# Editing a minibinder against a DinB family protein

The surface this binder covers is built mostly from helices. Nonpolar side chains, including valine, isoleucine, methionine and tryptophan, lie among polar and charged ones, and the site extends onto a loop bearing proline and acidic residues. It belongs to a DinB family protein from Bacillaceae.

Target sequence: MNGTDTVVLNIKEIRRRSIKVWQAIPDDKLDWKPDKEAMTCVEMVRHVLESEYYYHLAIKNLGSLKEFDSPFEKIPLQSIKDELEFAASYHQQFLDMITTFSEEDLTNIQ

The starting minibinder, 82 residues long: GFEEFLDELAEKSPALREIARLIREIAEDYSDREAISRLKELLREHPEYLVEIAPAVLGLYHVLSRKNGPISAFSVWSQLFS

In silico complex, binder last:
Amino acid sequence: MNGTDTVVLNIKEIRRRSIKVWQAIPDDKLDWKPDKEAMTCVEMVRHVLESEYYYHLAIKNLGSLKEFDSPFEKIPLQSIKDELEFAASYHQQFLDMITTFSEEDLTNIQ
Amino acid sequence: GFEEFLDELAEKSPALREIARLIREIAEDYSDREAISRLKELLREHPEYLVEIAPAVLGLYHVLSRKNGPISAFSVWSQLFS
């Protein structure tokens, strides 16, 4: 197993464990906010999913993005299940990019 | 709010008290590798508390995202669940 295989497996495992957390959110906490100006739990889940895609593009662009035209912000807020389904292709795009990396590239993203 | 949620969490067991303490520590310093590593261990050791913990770790993500930006918040999240 090479370095990219290990990174890909780790990213997949992070997503699997994250989904277990998100699926465990009690129904009466889905709209709960940590403070009055916070996102709800469902909005925070979307934001985590969106952050992975932002990170993907930032790595591809070799730095932070000046503008981020997020596809996640163009759809109405959905159930956690549907947010995960929407995010699935973006997650795969991130994994696909990682599989193209050299050992030097892998050092830079860790 | 978030502080009240963490206070209530901390009353439920010694493990949840330590989890709440570590969440506060990481919220104050997202680069505290020892705290992040310890919280990761506790999350793995206590799958039975997943329901209680889920809103708390999302609250931590929110605080970090607001304070330190989305890349830092995502990095902490990824470390906790790696």
């Amino acid at each position: 197993m090479n370095g990219t295989d290990t990174v890909v497996l780790n990213i997949k495992e992070i997503r699997r464990r994250s989904i277990k957390v998100w699926q465990a959110i009690p129904d009466d906490k889905l709209d709960w906010k940590p403070d009055k100006e916070a996102m709800t739990c469902v909005e925070m889940v979307r934001h985590v999913l969106e952050s992975e895609y932002y990170y993907h593009l930032a790595i591809k662009n070799l730095g932070s993005l000046k503008e981020f035209d997020s596809p996640f912000e163009k759809i109405p807020l959905q159930s956690i299940k549907d947010e995960l389904e929407f995010a699935a292709s973006y997650h795969q795009q991130f994994l696909d990019m990682i599989t193209t990396f050299s050992e030097e590239d892998l050092t830079n993203i860790q | 709010g978030f502080e009240e949620f963490l206070d209530e969490l901390a009353e439920k067991s010694p493990a949840l008290r330590e989890i709440a303490r570590l969440i506060r520590e990481i919220a104050e310093d997202y680069s505290d590798r020892e705290a992040i590593s310890r919280l990761k261990e506790l999350l793995r050791e206590h799958p039975e508390y997943l329901v209680e913990i889920a809103p708390a770790v999302l609250g931590l993500y929110h605080v970090l995202s607001r304070k330190n930006g989305p890349i830092s918040a995502f990095s902490v999240w990824s470390q906790l669940f790696s």

All structures and changes in binding described here were computed, and none was measured. Each step edited the current lead, the best design up to that point. Binder residues are identified by position, while labels such as R17 always belong to the target.

## Step 1: R to E at position 44, F to Y at position 81

The arginine, in binder helix 3, sat near the similarly charged R17, and the phenylalanine, in helix 5, rested against R17 and V21. The pair of edits was predicted to be severely damaging.

Glutamate formed a salt bridge with R17 and tyrosine kept the old ring's contacts, but position 61 lost its hydrogen bonds to H47. The added hydroxyl may have shifted the fit, though neither edit was isolated.

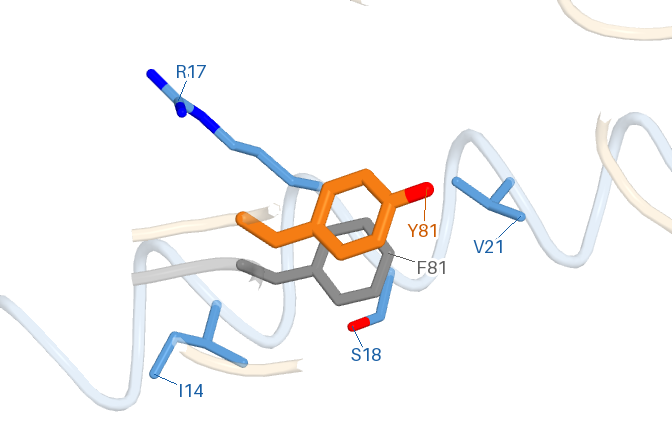
F to Y at position 81, with the old side chain gray, the new one orange, and target I14, R17, S18 and V21 blue. Only one of the repeated predictions is pictured each time, with dashes for its possible hydrogen bonds; the discussion ignores those that don't recur across predictions.

## Step 2: L to F at position 58, P to W at position 70

The leucine in helix 4 nestled among W22, I25, C41, M44 and V45, while the proline in helix 5 only grazed H47 and S51. The modelled interface deteriorated sharply.

Tryptophan lay against H47, S51 and Y54, but phenylalanine lost C41, and position 50 lost V21 and A24. Extra bulk at either site may have disturbed how the helices sat.

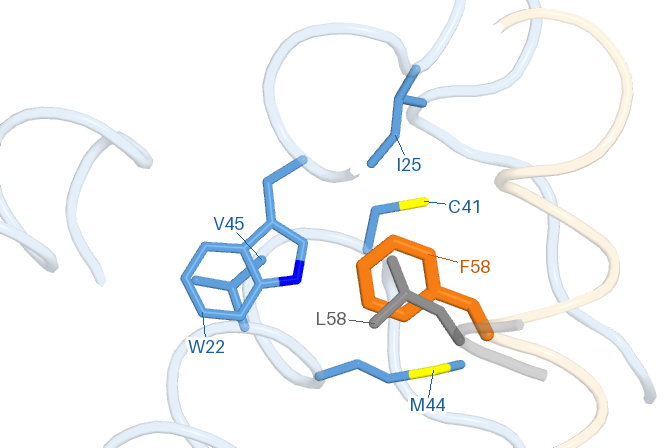
L to F at position 58, with target W22, I25, C41, M44 and V45.

## Step 3: F to M at position 81

This time the ring touching R17 and V21 was replaced on its own. The edit was expected to enhance affinity, and this design became the current lead.

Methionine kept both contacts, reached I14 and S18, and made a backbone hydrogen bond to R17. Its flexible chain probably follows the target helix more closely than a rigid ring can.

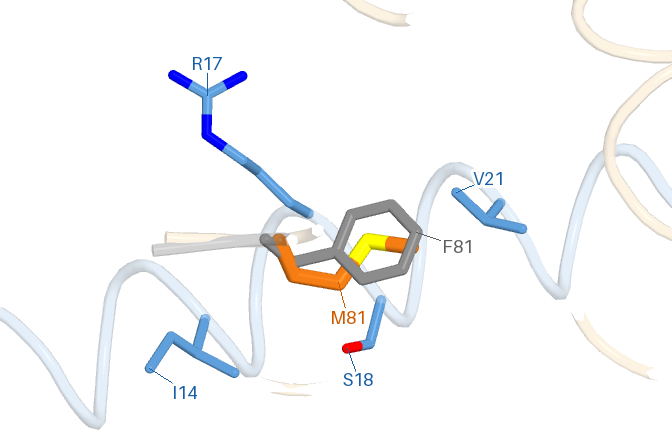
F to M at position 81, with target I14, R17, S18 and V21.

## Step 4: F to L at position 74, M to V at position 81

In helix 5, the phenylalanine covered V48, S51 and E52, and the methionine spanned I14, R17, S18 and V21. By the model, the edited design was far less likely to bind.

Leucine found no lasting contact, and valine lost S18 and V21. Shrinking both side chains probably left this helix with too little reach.

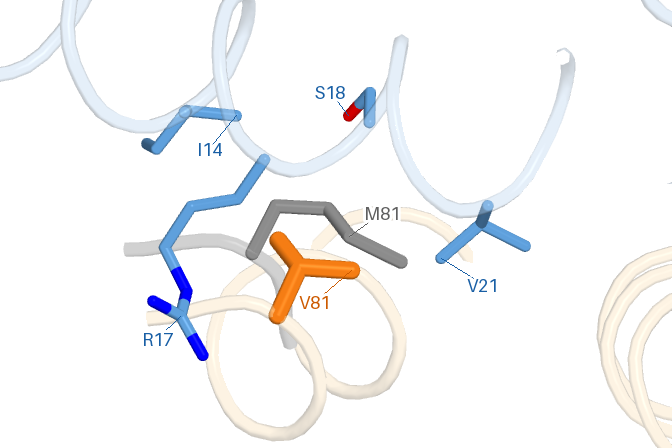
M to V at position 81, with target I14, R17, S18 and V21.

## Step 5: R to K at position 44

The arginine leaned against R17 despite their shared positive charge. The swap was predicted to be tolerated, with no real gain, so the current lead stood.

Lysine kept both the contact and the charge, which likely explains why so little changed.

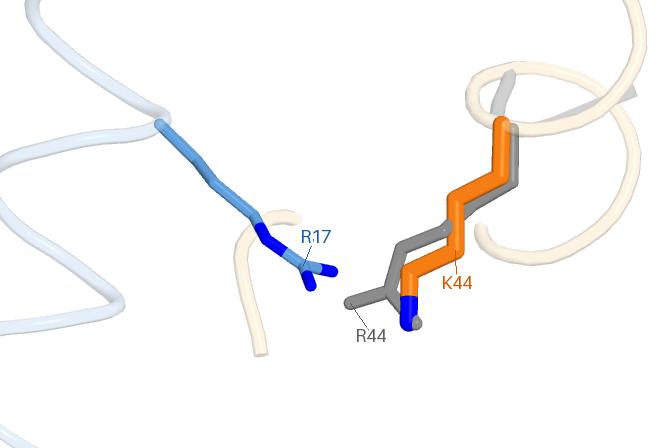
R to K at position 44, beside target R17.

## Step 6: F to L at position 5, A to V at position 54

The phenylalanine in helix 1 touched W32, and the alanine in helix 4 sat against V21 and I25. Together, the edits were predicted to impair binding.

Both replacements kept those partners, but position 58 lost W22 and V45. The branched valine may have propped helix 4 away from the target, or leucine may have been a poorer match for the W32 ring.

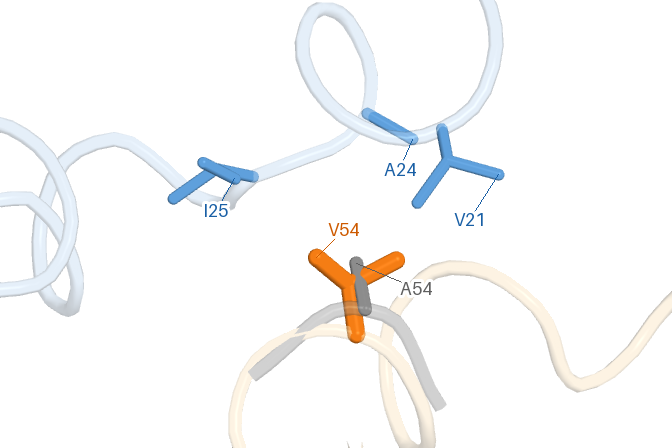
A to V at position 54, with target V21, A24 and I25.

## Step 7: R to H at position 44

The arginine beside R17 gave way to a shorter, mostly neutral ring. Predicted binding was essentially unchanged, and the edit was not kept.

Histidine stayed against R17 and hydrogen-bonded to it. Replacing a like charge with a hydrogen bond apparently counted for little here.

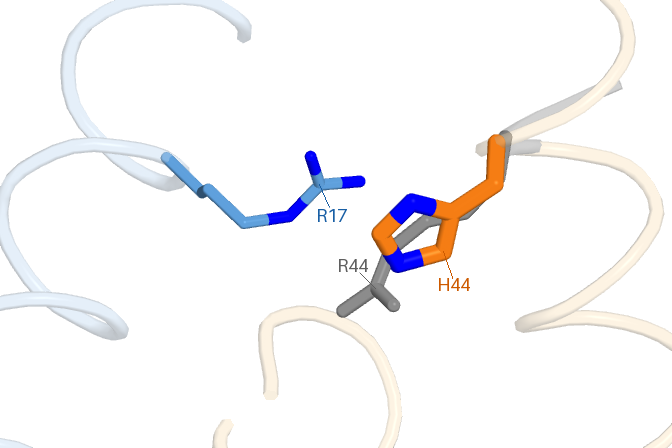
R to H at position 44, beside target R17.

## Step 8: R to N at position 44, F to L at position 74

The arginine contacted R17, while the phenylalanine lay over V48, S51 and E52. This combination was expected to reduce affinity.

Asparagine hardly reached R17, and leucine touched S51, E52 and Y55 but missed V48. Losing that nonpolar contact is a plausible cost, although leucine was never tried alone at this position.

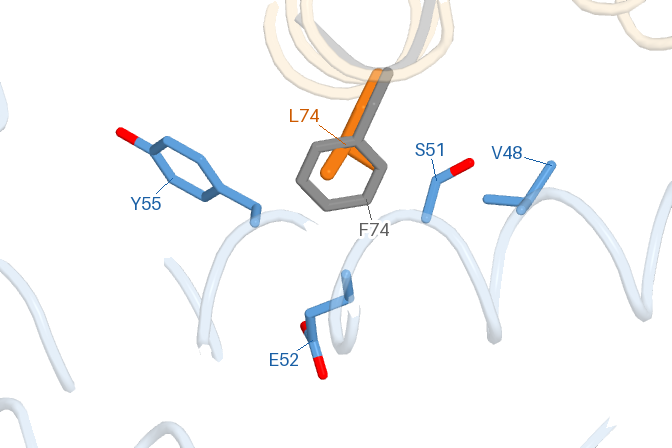
F to L at position 74, with target V48, S51, E52 and Y55.

## Step 9: F to V at position 2, R to E at position 66

The phenylalanine in helix 1 rested on P34, their backbones joined by a hydrogen bond. The arginine in helix 4 brushed E37. With both replaced, the modelled interface deteriorated.

Valine preserved the P34 interactions, while glutamate had no stable partner. A negative charge may be unwelcome near D35 and E37, and valine also offers P34 less surface.

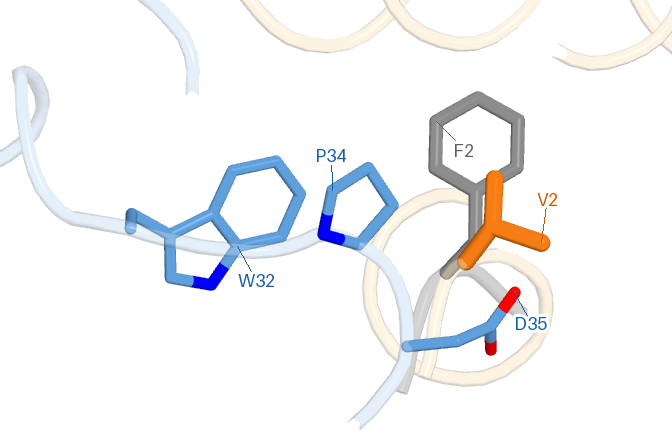
F to V at position 2, with target W32, P34 and D35.

## Step 10: H to L at position 62, M to Y at position 81

The histidine in helix 4 touched A38 and M44, and the methionine lay along I14, R17, S18 and V21. These edits were predicted to impair binding greatly.

Leucine added P34 and M39, but tyrosine lost I14, S18 and the backbone hydrogen bond to R17. Tyrosine at this position had also featured in step 1, making it the likelier cause, though an unproven one.

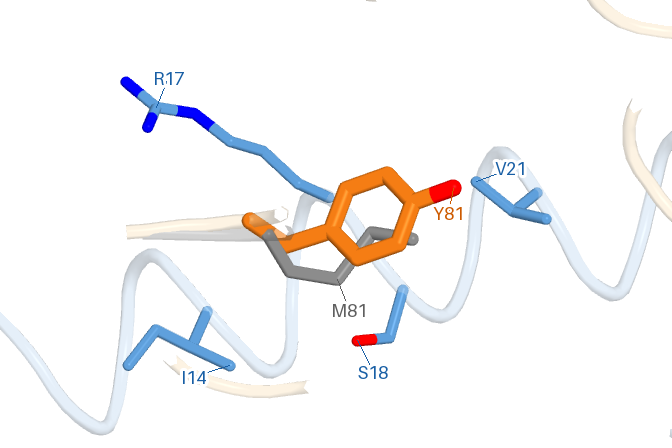
M to Y at position 81, with target I14, R17, S18 and V21.

## Step 11: G to A at position 1, W to M at position 77

The terminal glycine skimmed P34. The tryptophan in helix 5 pressed against S18, W22 and V48 and hydrogen-bonded to S18. A large drop in affinity was predicted.

Alanine remained peripheral, methionine held no consistent contact, and position 61 lost part of its hold on H47. The missing tryptophan probably mattered most, since methionine has neither its broad face nor its hydrogen-bonding ring NH.

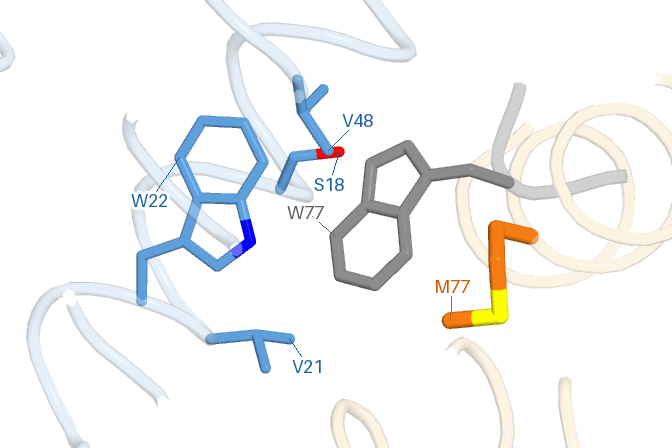
W to M at position 77, with target S18, V21, W22 and V48.

## Step 12: F to D at position 5, R to Q at position 44

The phenylalanine met W32, and the arginine met R17. The resulting design was less likely to bind, by the model.

Aspartate still touched W32, glutamine scarcely reached R17, and position 2 lost its packing against P34. A small charged group is probably a poor partner for the W32 ring, though the glutamine may share the blame.

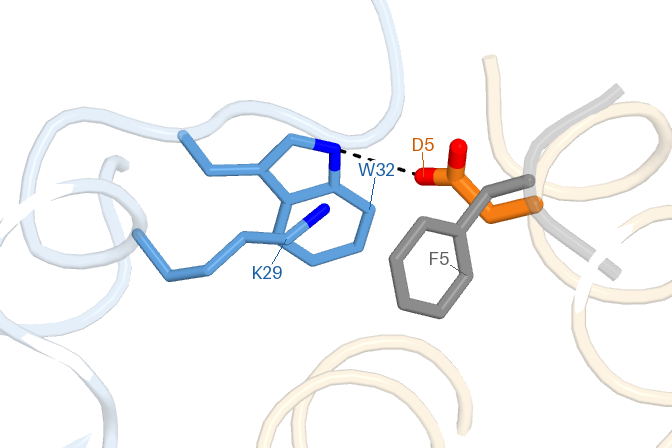
F to D at position 5, with target K29 and W32.

## Step 13: F to L at position 2, L to K at position 58

The phenylalanine lay on P34, and the leucine at position 58 occupied the patch formed by W22, I25, C41, M44 and V45. The change was predicted to be highly damaging.

The model could not place the binder reliably, so its new contacts are unknown. Burying a charged lysine among nonpolar side chains seems a likelier cause than the milder edit at position 2.

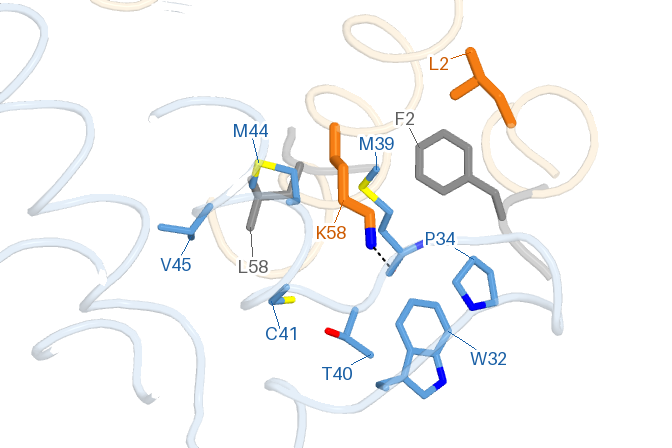
L to K at position 58 and F to L at position 2, with target W32, P34, C41, M44 and V45 among the residues drawn.

## Step 14: Y to L at position 61

This tyrosine in helix 4 sat against H47 and V48, hydrogen-bonding to S51 and to the side chain and backbone of H47. The modelled interface deteriorated badly.

Leucine touched only M44, and a new hydrogen bond from position 65 to H47 did not compensate. The site appears to need tyrosine's combination of a long ring and a polar tip.

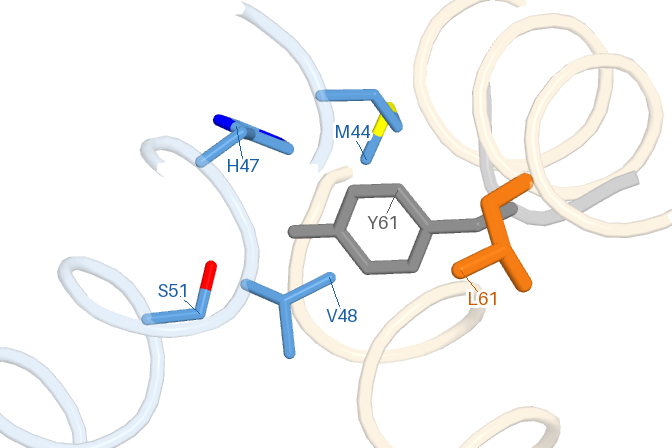
Y to L at position 61, with target M44, H47, V48 and S51.

## Step 15: F to Y at position 2, R to A at position 66

The phenylalanine engaged P34 through packing and a backbone hydrogen bond, while the arginine only just reached E37. By the model, the new design was about as likely to bind, and the current lead stayed.

Tyrosine kept the P34 interactions and added a backbone hydrogen bond to D35. Alanine made no persistent contact, and the level outcome suggests that the arginine had contributed little in this design.

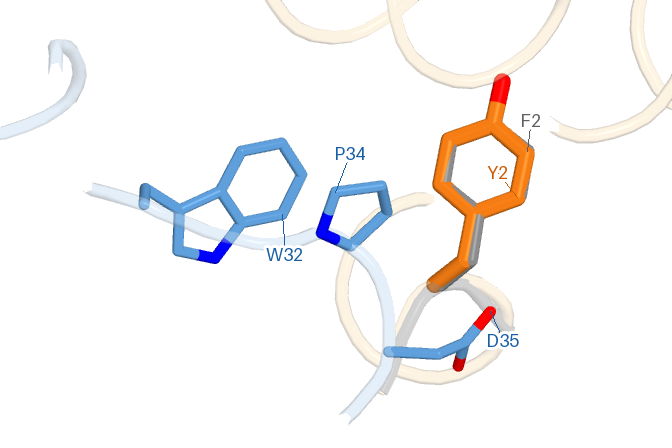
F to Y at position 2, with target W32, P34 and D35.

## Step 16: P to E at position 47, H to D at position 62

The proline, in a binder loop, had no regular partner on the target, and the histidine touched A38 and M44. The pair was predicted to be advantageous, and both edits joined the methionine at position 81 in the current lead.

Glutamate formed a salt bridge with K20. Aspartate kept the histidine's contacts and also reached M39, hydrogen-bonding to its backbone. Either new polar link could explain the gain, as the edits were not tested separately.

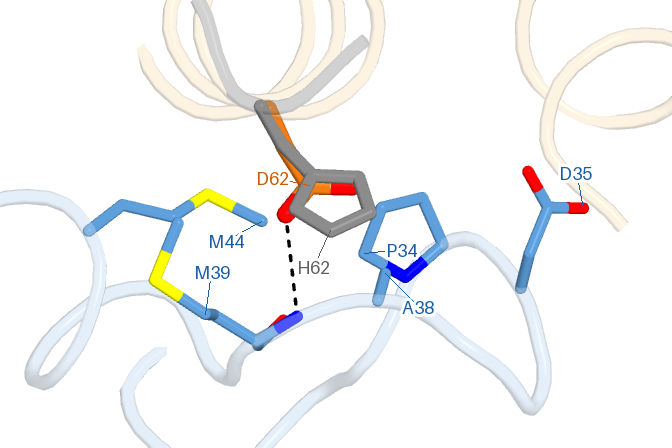
H to D at position 62, with target P34, D35, A38, M39 and M44.

## Step 17: L to T at position 58

In the new lead, this leucine still contacted W22, I25, C41, M44 and V45. Replacing it was expected to reduce affinity.

Threonine retained only C41 and M44, and position 77 lost V48. The side chain was probably too short and too polar to fill this patch.

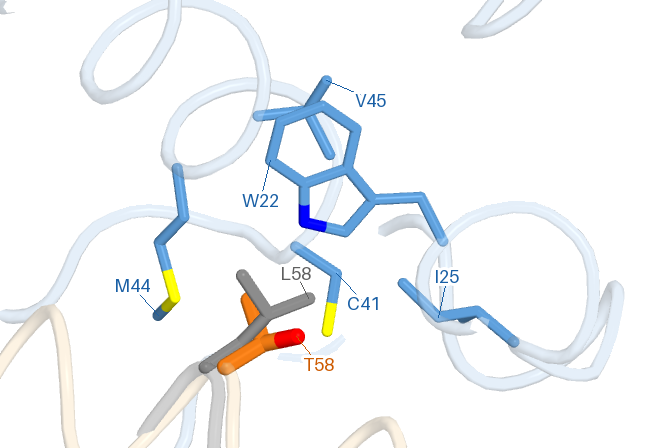
L to T at position 58, with target W22, I25, C41, M44 and V45.

## Step 18: L to I at position 80

This leucine in helix 5 made only glancing contact with R17. The edit was predicted to be neutral and was not carried forward.

Isoleucine was just as marginal, although position 81 lost its contact with S18. A similar side chain at the edge of the interface presumably changes little.

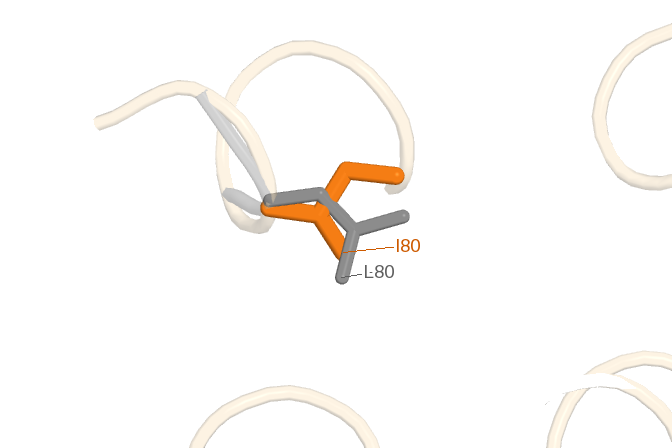
L to I at position 80, with no target residue near enough to be drawn.

## Step 19: S to W at position 82

The serine at the binder's C terminus rested against I14. Its replacement was predicted to impair binding, leaving the current lead in place.

Tryptophan kept I14 and also reached N10, so the contacts do not explain the loss.

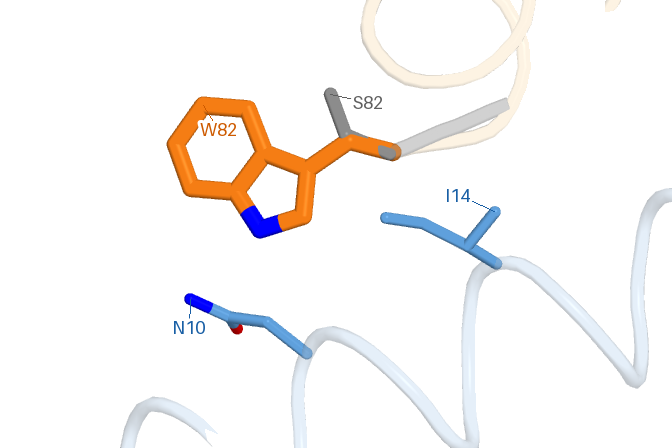
S to W at position 82, with target N10 and I14.

## The resulting design

The best design came from step 16 and carried P to E at position 47, H to D at position 62 and F to M at position 81. By the model, it was far more likely to bind than the starting design, and its interface was predicted with confidence.

Final sequence: GFEEFLDELAEKSPALREIARLIREIAEDYSDREAISRLKELLREHEEYLVEIAPAVLGLYDVLSRKNGPISAFSVWSQLMS

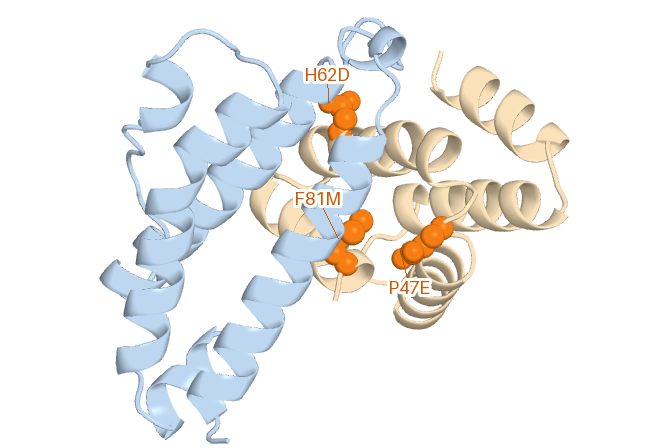
The whole final complex, with the target pale blue, the binder pale orange, and side chains that differ from the start as orange spheres.

## What this target wants from a binder

The predictions favor an interface carried by binder helices 4 and 5. Position 58 suits leucine, a medium-sized nonpolar side chain for the patch around W22, I25 and M44. Position 61 calls for tyrosine, with its hydrogen bonds to H47 and S51, and position 81 for flexible methionine along I14 to V21. Paired edits also point, less firmly, to tryptophan at 77, phenylalanine at 74, a small alanine at 54, and aromatic rings at 2 and 5 against P34 and W32.

Around that core, the predictions favor glutamate at 47 facing K20 together with aspartate at 62 facing the M39 backbone. They tolerate lysine or histidine at 44 and isoleucine at 80.

They argue against polar, charged or bulkier residues at 58, tyrosine or valine at 81, tryptophan at 82, and smaller replacements for the rings at 61, 74 and 77, although several of these were seen only alongside another edit. New contacts at the rim did not rescue predicted binding when central ones were lost, so the model favors additions that leave the core intact.